# Reshaping a nanobody against a Megasphaera DUF4406 protein

The target, a DUF4406 domain-containing protein from Megasphaera: MKKKRLFYVSHPYGGNPENEKAVQDIIDEMSGRKLRPNSFIFMPFGDDSKFVSPIHILGSLYDAIPYIDGLDLCLSLLRRCDGIILCGDWQHSRGCMAEYGYAKASGIPVFFFPREA

The starting nanobody: QVQLVETGGGLVQTGGSLRLSCKASGRTPIIYLGGWFRQAPGKERDFVAKISRSGSRTTYADSVKGRFTISRDNASNMVYLLMNNLKPEDTAVYYCAANIGLYNSRGEYEILIYWGQGTQVTVSS

Predicted complex (target, then binder):
Amino acid sequence: MKKKRLFYVSHPYGGNPENEKAVQDIIDEMSGRKLRPNSFIFMPFGDDSKFVSPIHILGSLYDAIPYIDGLDLCLSLLRRCDGIILCGDWQHSRGCMAEYGYAKASGIPVFFFPREA
Amino acid sequence: QVQLVETGGGLVQTGGSLRLSCKASGRTPIIYLGGWFRQAPGKERDFVAKISRSGSRTTYADSVKGRFTISRDNASNMVYLLMNNLKPEDTAVYYCAANIGLYNSRGEYEILIYWGQGTQVTVSS
Repeated sequence: MKKKRLFYVSHPYGGNPENEKAVQDIIDEMSGRKLRPNSFIFMPFGDDSKFVSPIHILGSLYDAIPYIDGLDLCLSLLRRCDGIILCGDWQHSRGCMAEYGYAKASGIPVFFFPREA
Repeated sequence: QVQLVETGGGLVQTGGSLRLSCKASGRTPIIYLGGWFRQAPGKERDFVAKISRSGSRTTYADSVKGRFTISRDNASNMVYLLMNNLKPEDTAVYYCAANIGLYNSRGEYEILIYWGQGTQVTVSS
């Protein structure tokens, strides 16, 4: 019987509505709520897995607090997750790179969002 | 290197049936999701059907529901699409798709999407 799991979705944000939409589309697809013609994505997680992103936590606070305080909040959430899923152009995002480094240093399993072979 | 190979396409009359097969070749990959897509001339690739790793969950496009059945055999690493009551609008190149998971040299988990080369299905009036 598979355990209930919580996964941290790491995606560039930058206060950009396009990134917010991209994250929501990713979560909907992984949750089975959305199908796309070119996306044949089924993560190796249990059917009762849940997904969370910093966008769900920060929301309107993103512009209201210093960047580093927002990052601290996101890392606190990541610490409680069973894995991190790196999505989008994460390598060019300060926040995603920090989240990646934190996960590697603390032994949190790292997954990459599916891509074409 | 993993390759997906479709077989079973061909020419069939309206109302006929075909069974497509998809086989993964290469080193023993773990296939997380078997699926079928199709592309008619001049159109974008459309979702047809997908099946979970266990086979317990299936999803179909509305246009094929009730006529097509997806199934899988994990022992032989095969995914099938049984197509009944075929119509001319089902004419397309059919593609098999799979997610295959791999650990990289740093112990990180990558999921790659593989597509087959396609098999032509033609339904004559």

The site was mostly loop. Target F40 to P44 formed a hydrophobic stretch facing all three CDRs, while CDR3 paired backbone to backbone with the target's C-terminal segment, V110 to A117. Numbering is sequential along each chain rather than by an antibody scheme, and all changes are in the binder. Every structure and binding effect here was computed, not measured.

## R106S

Binder R106, in CDR3, hydrogen-bonded through its backbone to target K104. The mutant's predicted binding was preserved. Serine kept that bond, which needs no particular side chain, although some packing on target F40 was lost elsewhere. The starting design remained the running best.

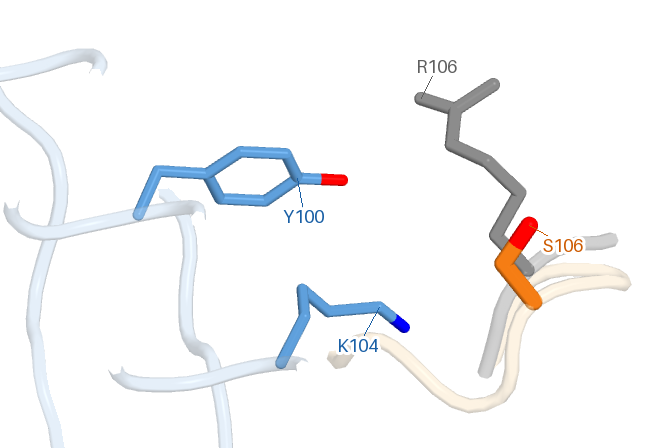
R106S beside target Y100 and K104, with the old side chain gray, the new one orange and target residues blue. Dashes in these pictures mark polar contacts in a single prediction; some don't hold up in repeat predictions, and the text doesn't count them.

## G34W + R57K + Y114W

Binder G34 had no steady contact, R57 formed a salt bridge with target D47, and Y114 lay against target A117. With these changes installed, the candidate proved an equivalent binder in the model and was not kept. Binder W34 only grazed target F40, W114 still met A117, and K57 lost the bridge, which was perhaps dispensable.

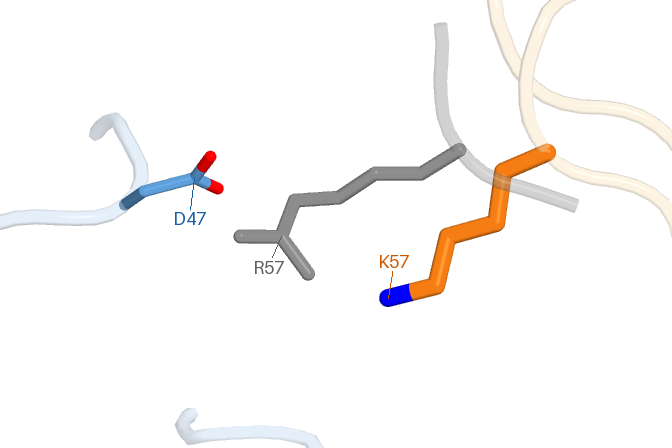
R57K beside target D47.

## K50I + I111M + L112M

Binder K50 touched target L35 and F40. In CDR3, I111 met target M43, P44 and P114, and L112 met target R115 and A117. Predicted binding worsened, so the changes were dropped. Binder M111 lost target M43 and P44, a possible cause, though no change was isolated.

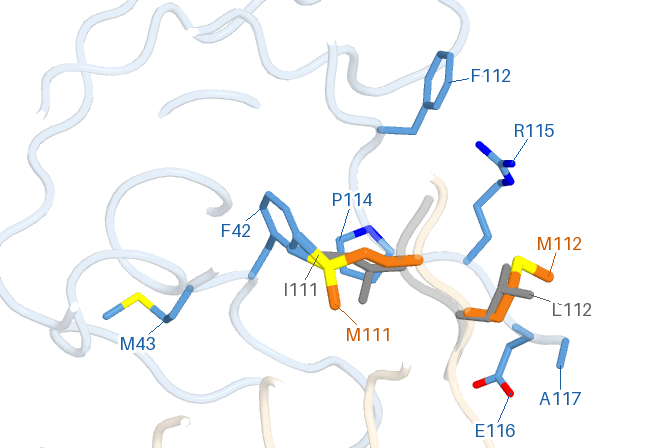
I111M + L112M near target M43, P114, R115 and A117.

## G35L + S52D + Y109A

Binder G35 grazed target F40, S52 touched target F42, and Y109 rested on target P44 and F111. In this model, the candidate appeared far worse at binding and was discarded. No reliable pose emerged, so contacts cannot apportion the blame.

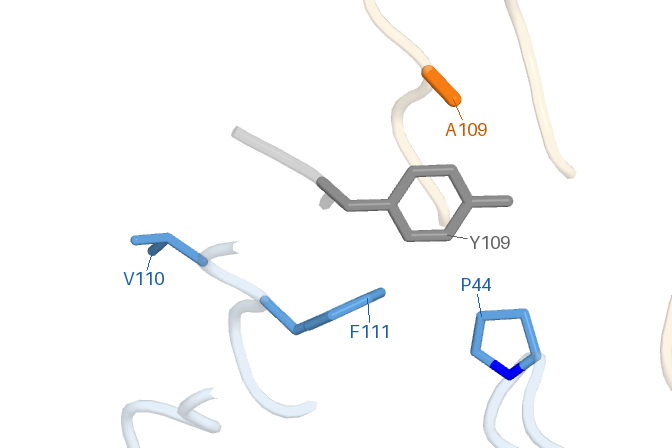
Y109A laid onto the earlier pose, with target P44, V110 and F111.

## I111D

Binder I111 sat among target M43, P44 and P114. When aspartate was introduced into the running best, predicted binding was greatly weakened. The candidate could not be placed with confidence, probably because burying a carboxylate among nonpolar groups is costly. Isoleucine stayed.

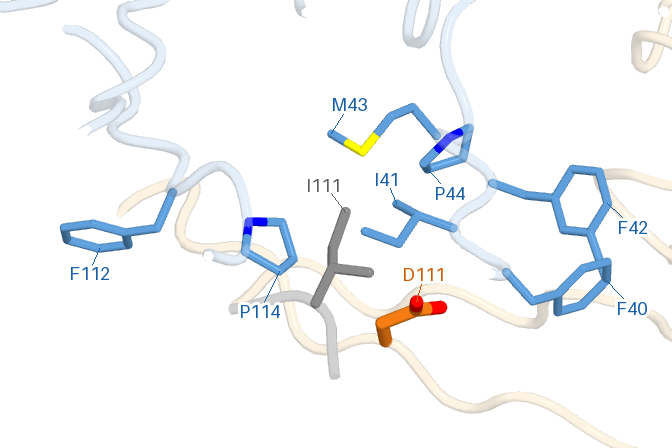
I111D among target M43, P44 and P114.

## Y32L + S52N + I111L

Binder Y32 touched target P44, S52 touched target F42, and I111 spanned target M43, P44 and P114. This variant's predicted affinity was higher, and it became the running best. The changed residues actually touched less: L32 grazed target F42, N52 had no steady partner, and L111 packed only against target P114. A new hydrogen bond from binder K50 to the backbone of target S39 may have helped, but the contacts do not settle it.

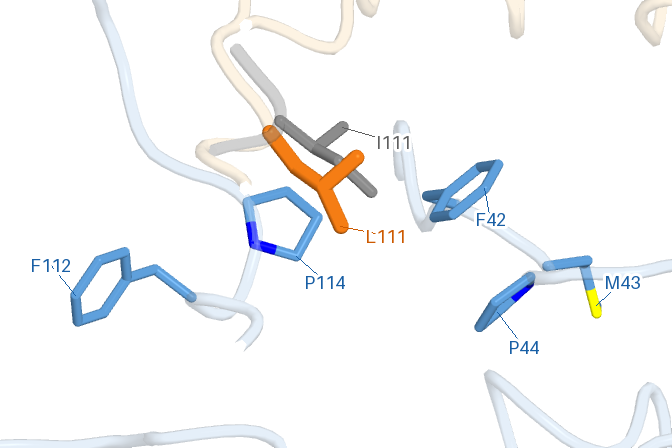
I111L near target M43, P44 and P114.

## N99L

Binder N99, early in CDR3, lay against target F40. The mutant's predicted binding was greatly enhanced, and the change was carried forward. Leucine reached target F40, I41, P44 and P114. It probably filled a hydrophobic hollow between the target's loop and tail that suited an amide poorly.

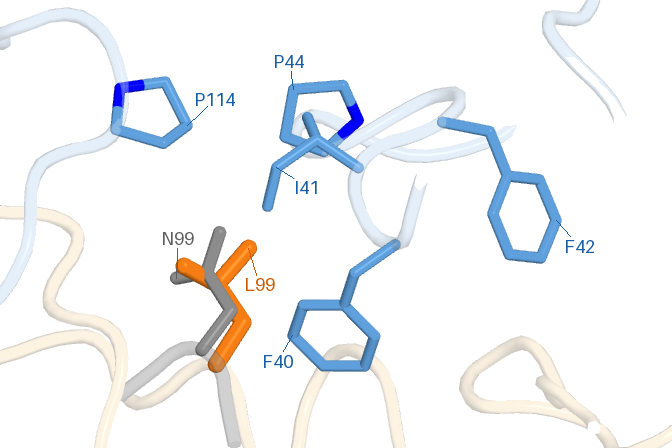
N99L among target F40, I41, P44 and P114.

## G35N + N52Q + Y114R

Binder G35 grazed target F40, N52 now touched target F42, and Y114 met target A117. With these installed, the candidate proved a far inferior binder in the model and was dropped. The pose shifted: N35 met target F40 and Q52 reached target D47, but R114 had no steady contact. Binder L33 also lost target F40, I41 and F42, plausibly the main cost.

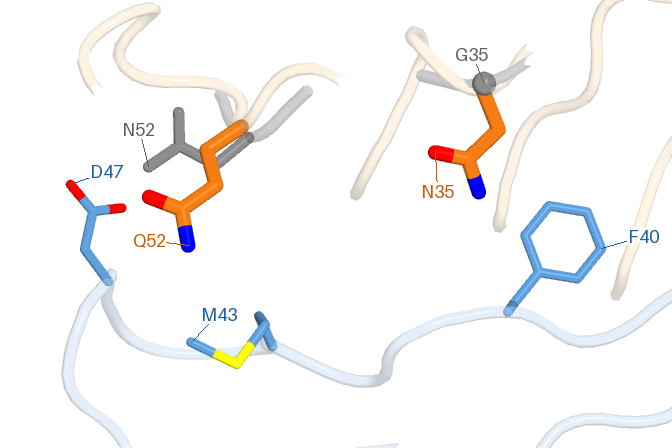
N52Q + G35N with target F40, M43 and D47, the old binder laid onto the new pose.

## L33T + G35N + G101M

In CDR1, L33 covered target F40, I41 and F42, and G35 grazed F40. Binder G101, in CDR3, had no steady partner. Predicted binding improved, giving a new running best. T33 hydrogen-bonded to the backbone of target F40, N35 packed against that residue, and M101 reached target F111. Any of these may have contributed, and G35N was evidently tolerable in this company.

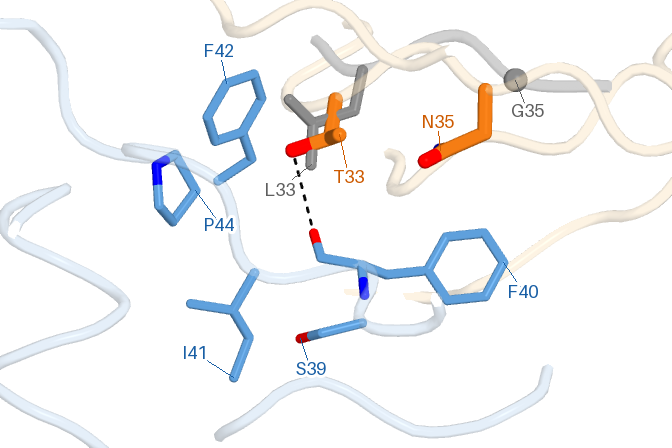
L33T + G35N beside target F40, I41 and F42.

## T33V + N35W + R53M

Binder T33 and N35 both engaged target F40, while R53 sat near the like charge of target R5. In this model, the changes appeared to leave binding far worse, and none was kept. W35 gained a hydrogen bond to the backbone of target S39, but V33 lost the one to F40. Binder A97 and L99 also lost target F40, suggesting that the bulky tryptophan disturbed its packing.

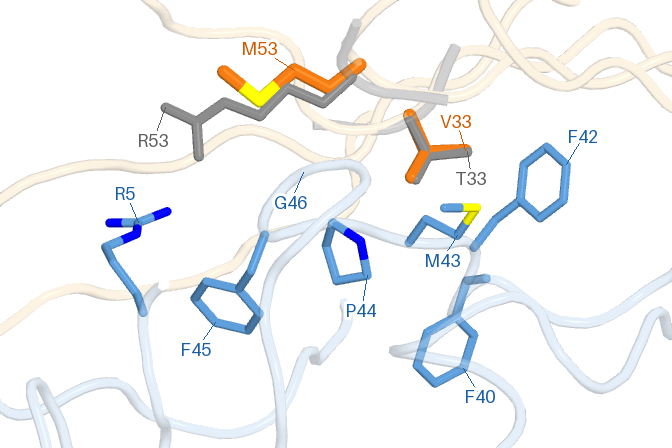
T33V + R53M with target R5, F40, F42 and P44.

## Y109E

Binder Y109 lay on target F111, its backbone paired with target V110 and F112. When glutamate was introduced, predicted binding was greatly weakened, and no trustworthy pose remained. A charge probably made a poor partner for the phenyl ring. Tyrosine stayed.

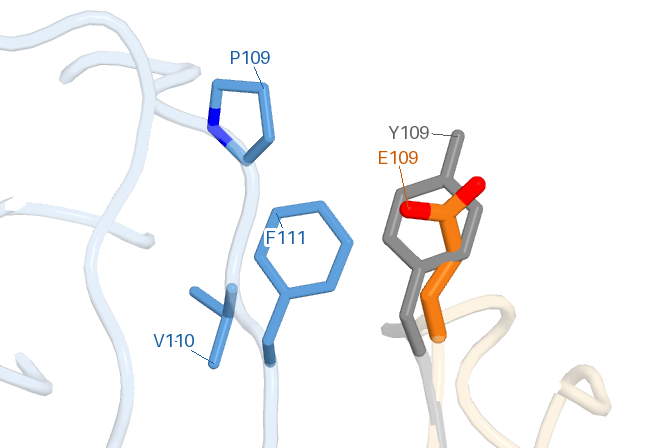
Y109E beside target P109, V110 and F111.

## T33I

Binder T33 touched target F40 and F42 and hydrogen-bonded to the F40 backbone. The variant's predicted affinity was lower, so threonine stayed. Isoleucine kept only target F42, and CDR2 lost hydrogen bonds to target D47. Like valine, it is branched as threonine is but lacks the hydroxyl, which suggests that this group mattered.

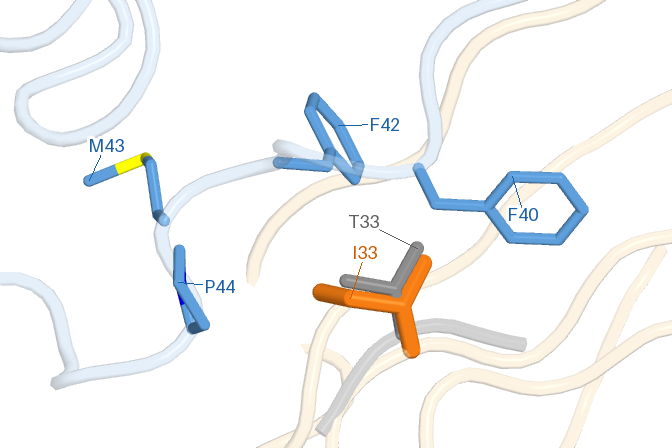
T33I beside target F40 and F42.

## R57K

Binder R57, in CDR2, now lay along target F42 and M43. The mutant's predicted binding was preserved, and the running best stood. Lysine made the same contacts, presumably because either side chain supplies a long aliphatic stem.

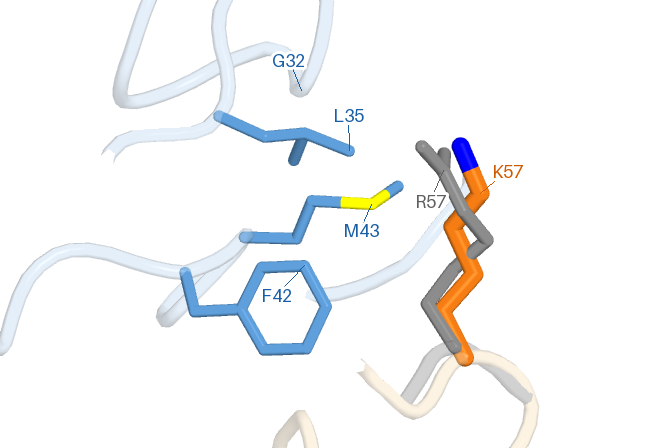
R57K near target L35, F42 and M43.

## Y109I + L111I + L112F

Binder Y109 touched target F111, L111 touched target F45 and P114, and L112 touched target R115 and A117. With these installed, the candidate proved far inferior in predicted binding and was dropped. All three positions kept their partners. Losses elsewhere, including binder M101 on target F111, hardly explain so large a fall.

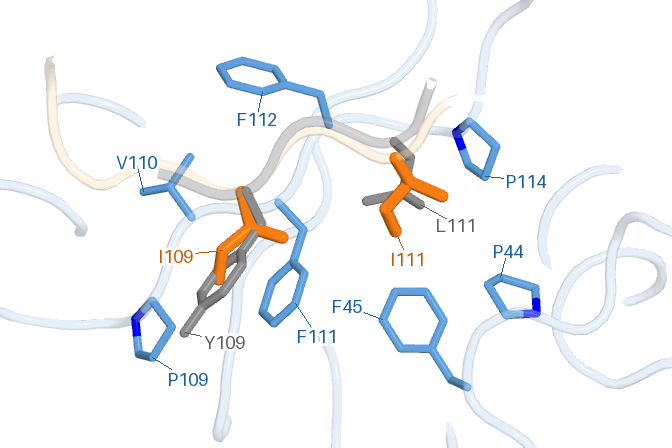
L111I + Y109I near target F45, F111 and P114.

## R106Y + E108V + Y109G

Binder R106 made a backbone bond to target K104, E108 hydrogen-bonded to target Y100 and formed a salt bridge with K104, and Y109 covered target F111. Predicted binding worsened, and the changes were not kept. The backbone bonds survived, but V108 lost both polar interactions and G109 lost the ring packing. Either could account for the decline.

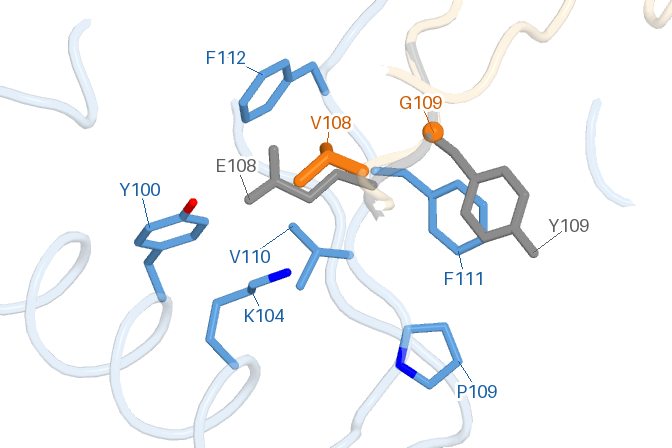
E108V + Y109G with target Y100, K104 and F111.

## What the target wants

The overall best carried Y32L + L33T + G35N + S52N + N99L + G101M + I111L and was predicted, with a confident interface, to bind far better than the start.

Its sequence: QVQLVETGGGLVQTGGSLRLSCKASGRTPIILTGNWFRQAPGKERDFVAKINRSGSRTTYADSVKGRFTISRDNASNMVYLLMNNLKPEDTAVYYCAALIMLYNSRGEYELLIYWGQGTQVTVSS

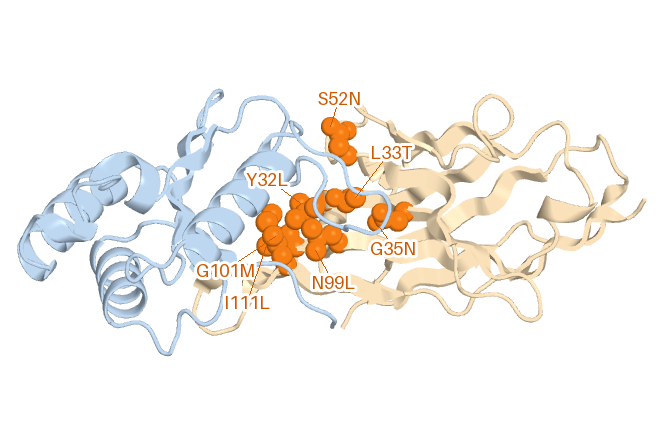
The final complex, target pale blue and binder pale orange, with changed side chains as orange spheres.

The predictions favor nonpolar packing around target F40 and P114. Leucine at binder 99 has the clearest support, while leucine at 111 arrived only as part of a group. At binder 33 they favor threonine, whose hydroxyl can reach the target backbone.

They also favor keeping CDR3 paired with the target's C-terminal segment, with binder Y109 on target F111 and, less certainly, E108 beside target Y100 and K104. Binder N35, N52 and M101 added contacts, though their individual worth is unknown. Binder 57 accepted lysine, and 106 accepted serine.

The predictions argue against acidic residues at binder 109 or 111 and against trading the hydroxyl at 33 for a hydrocarbon group. Bulky residues at binder 35 are also suspect, though they were tried only in combination.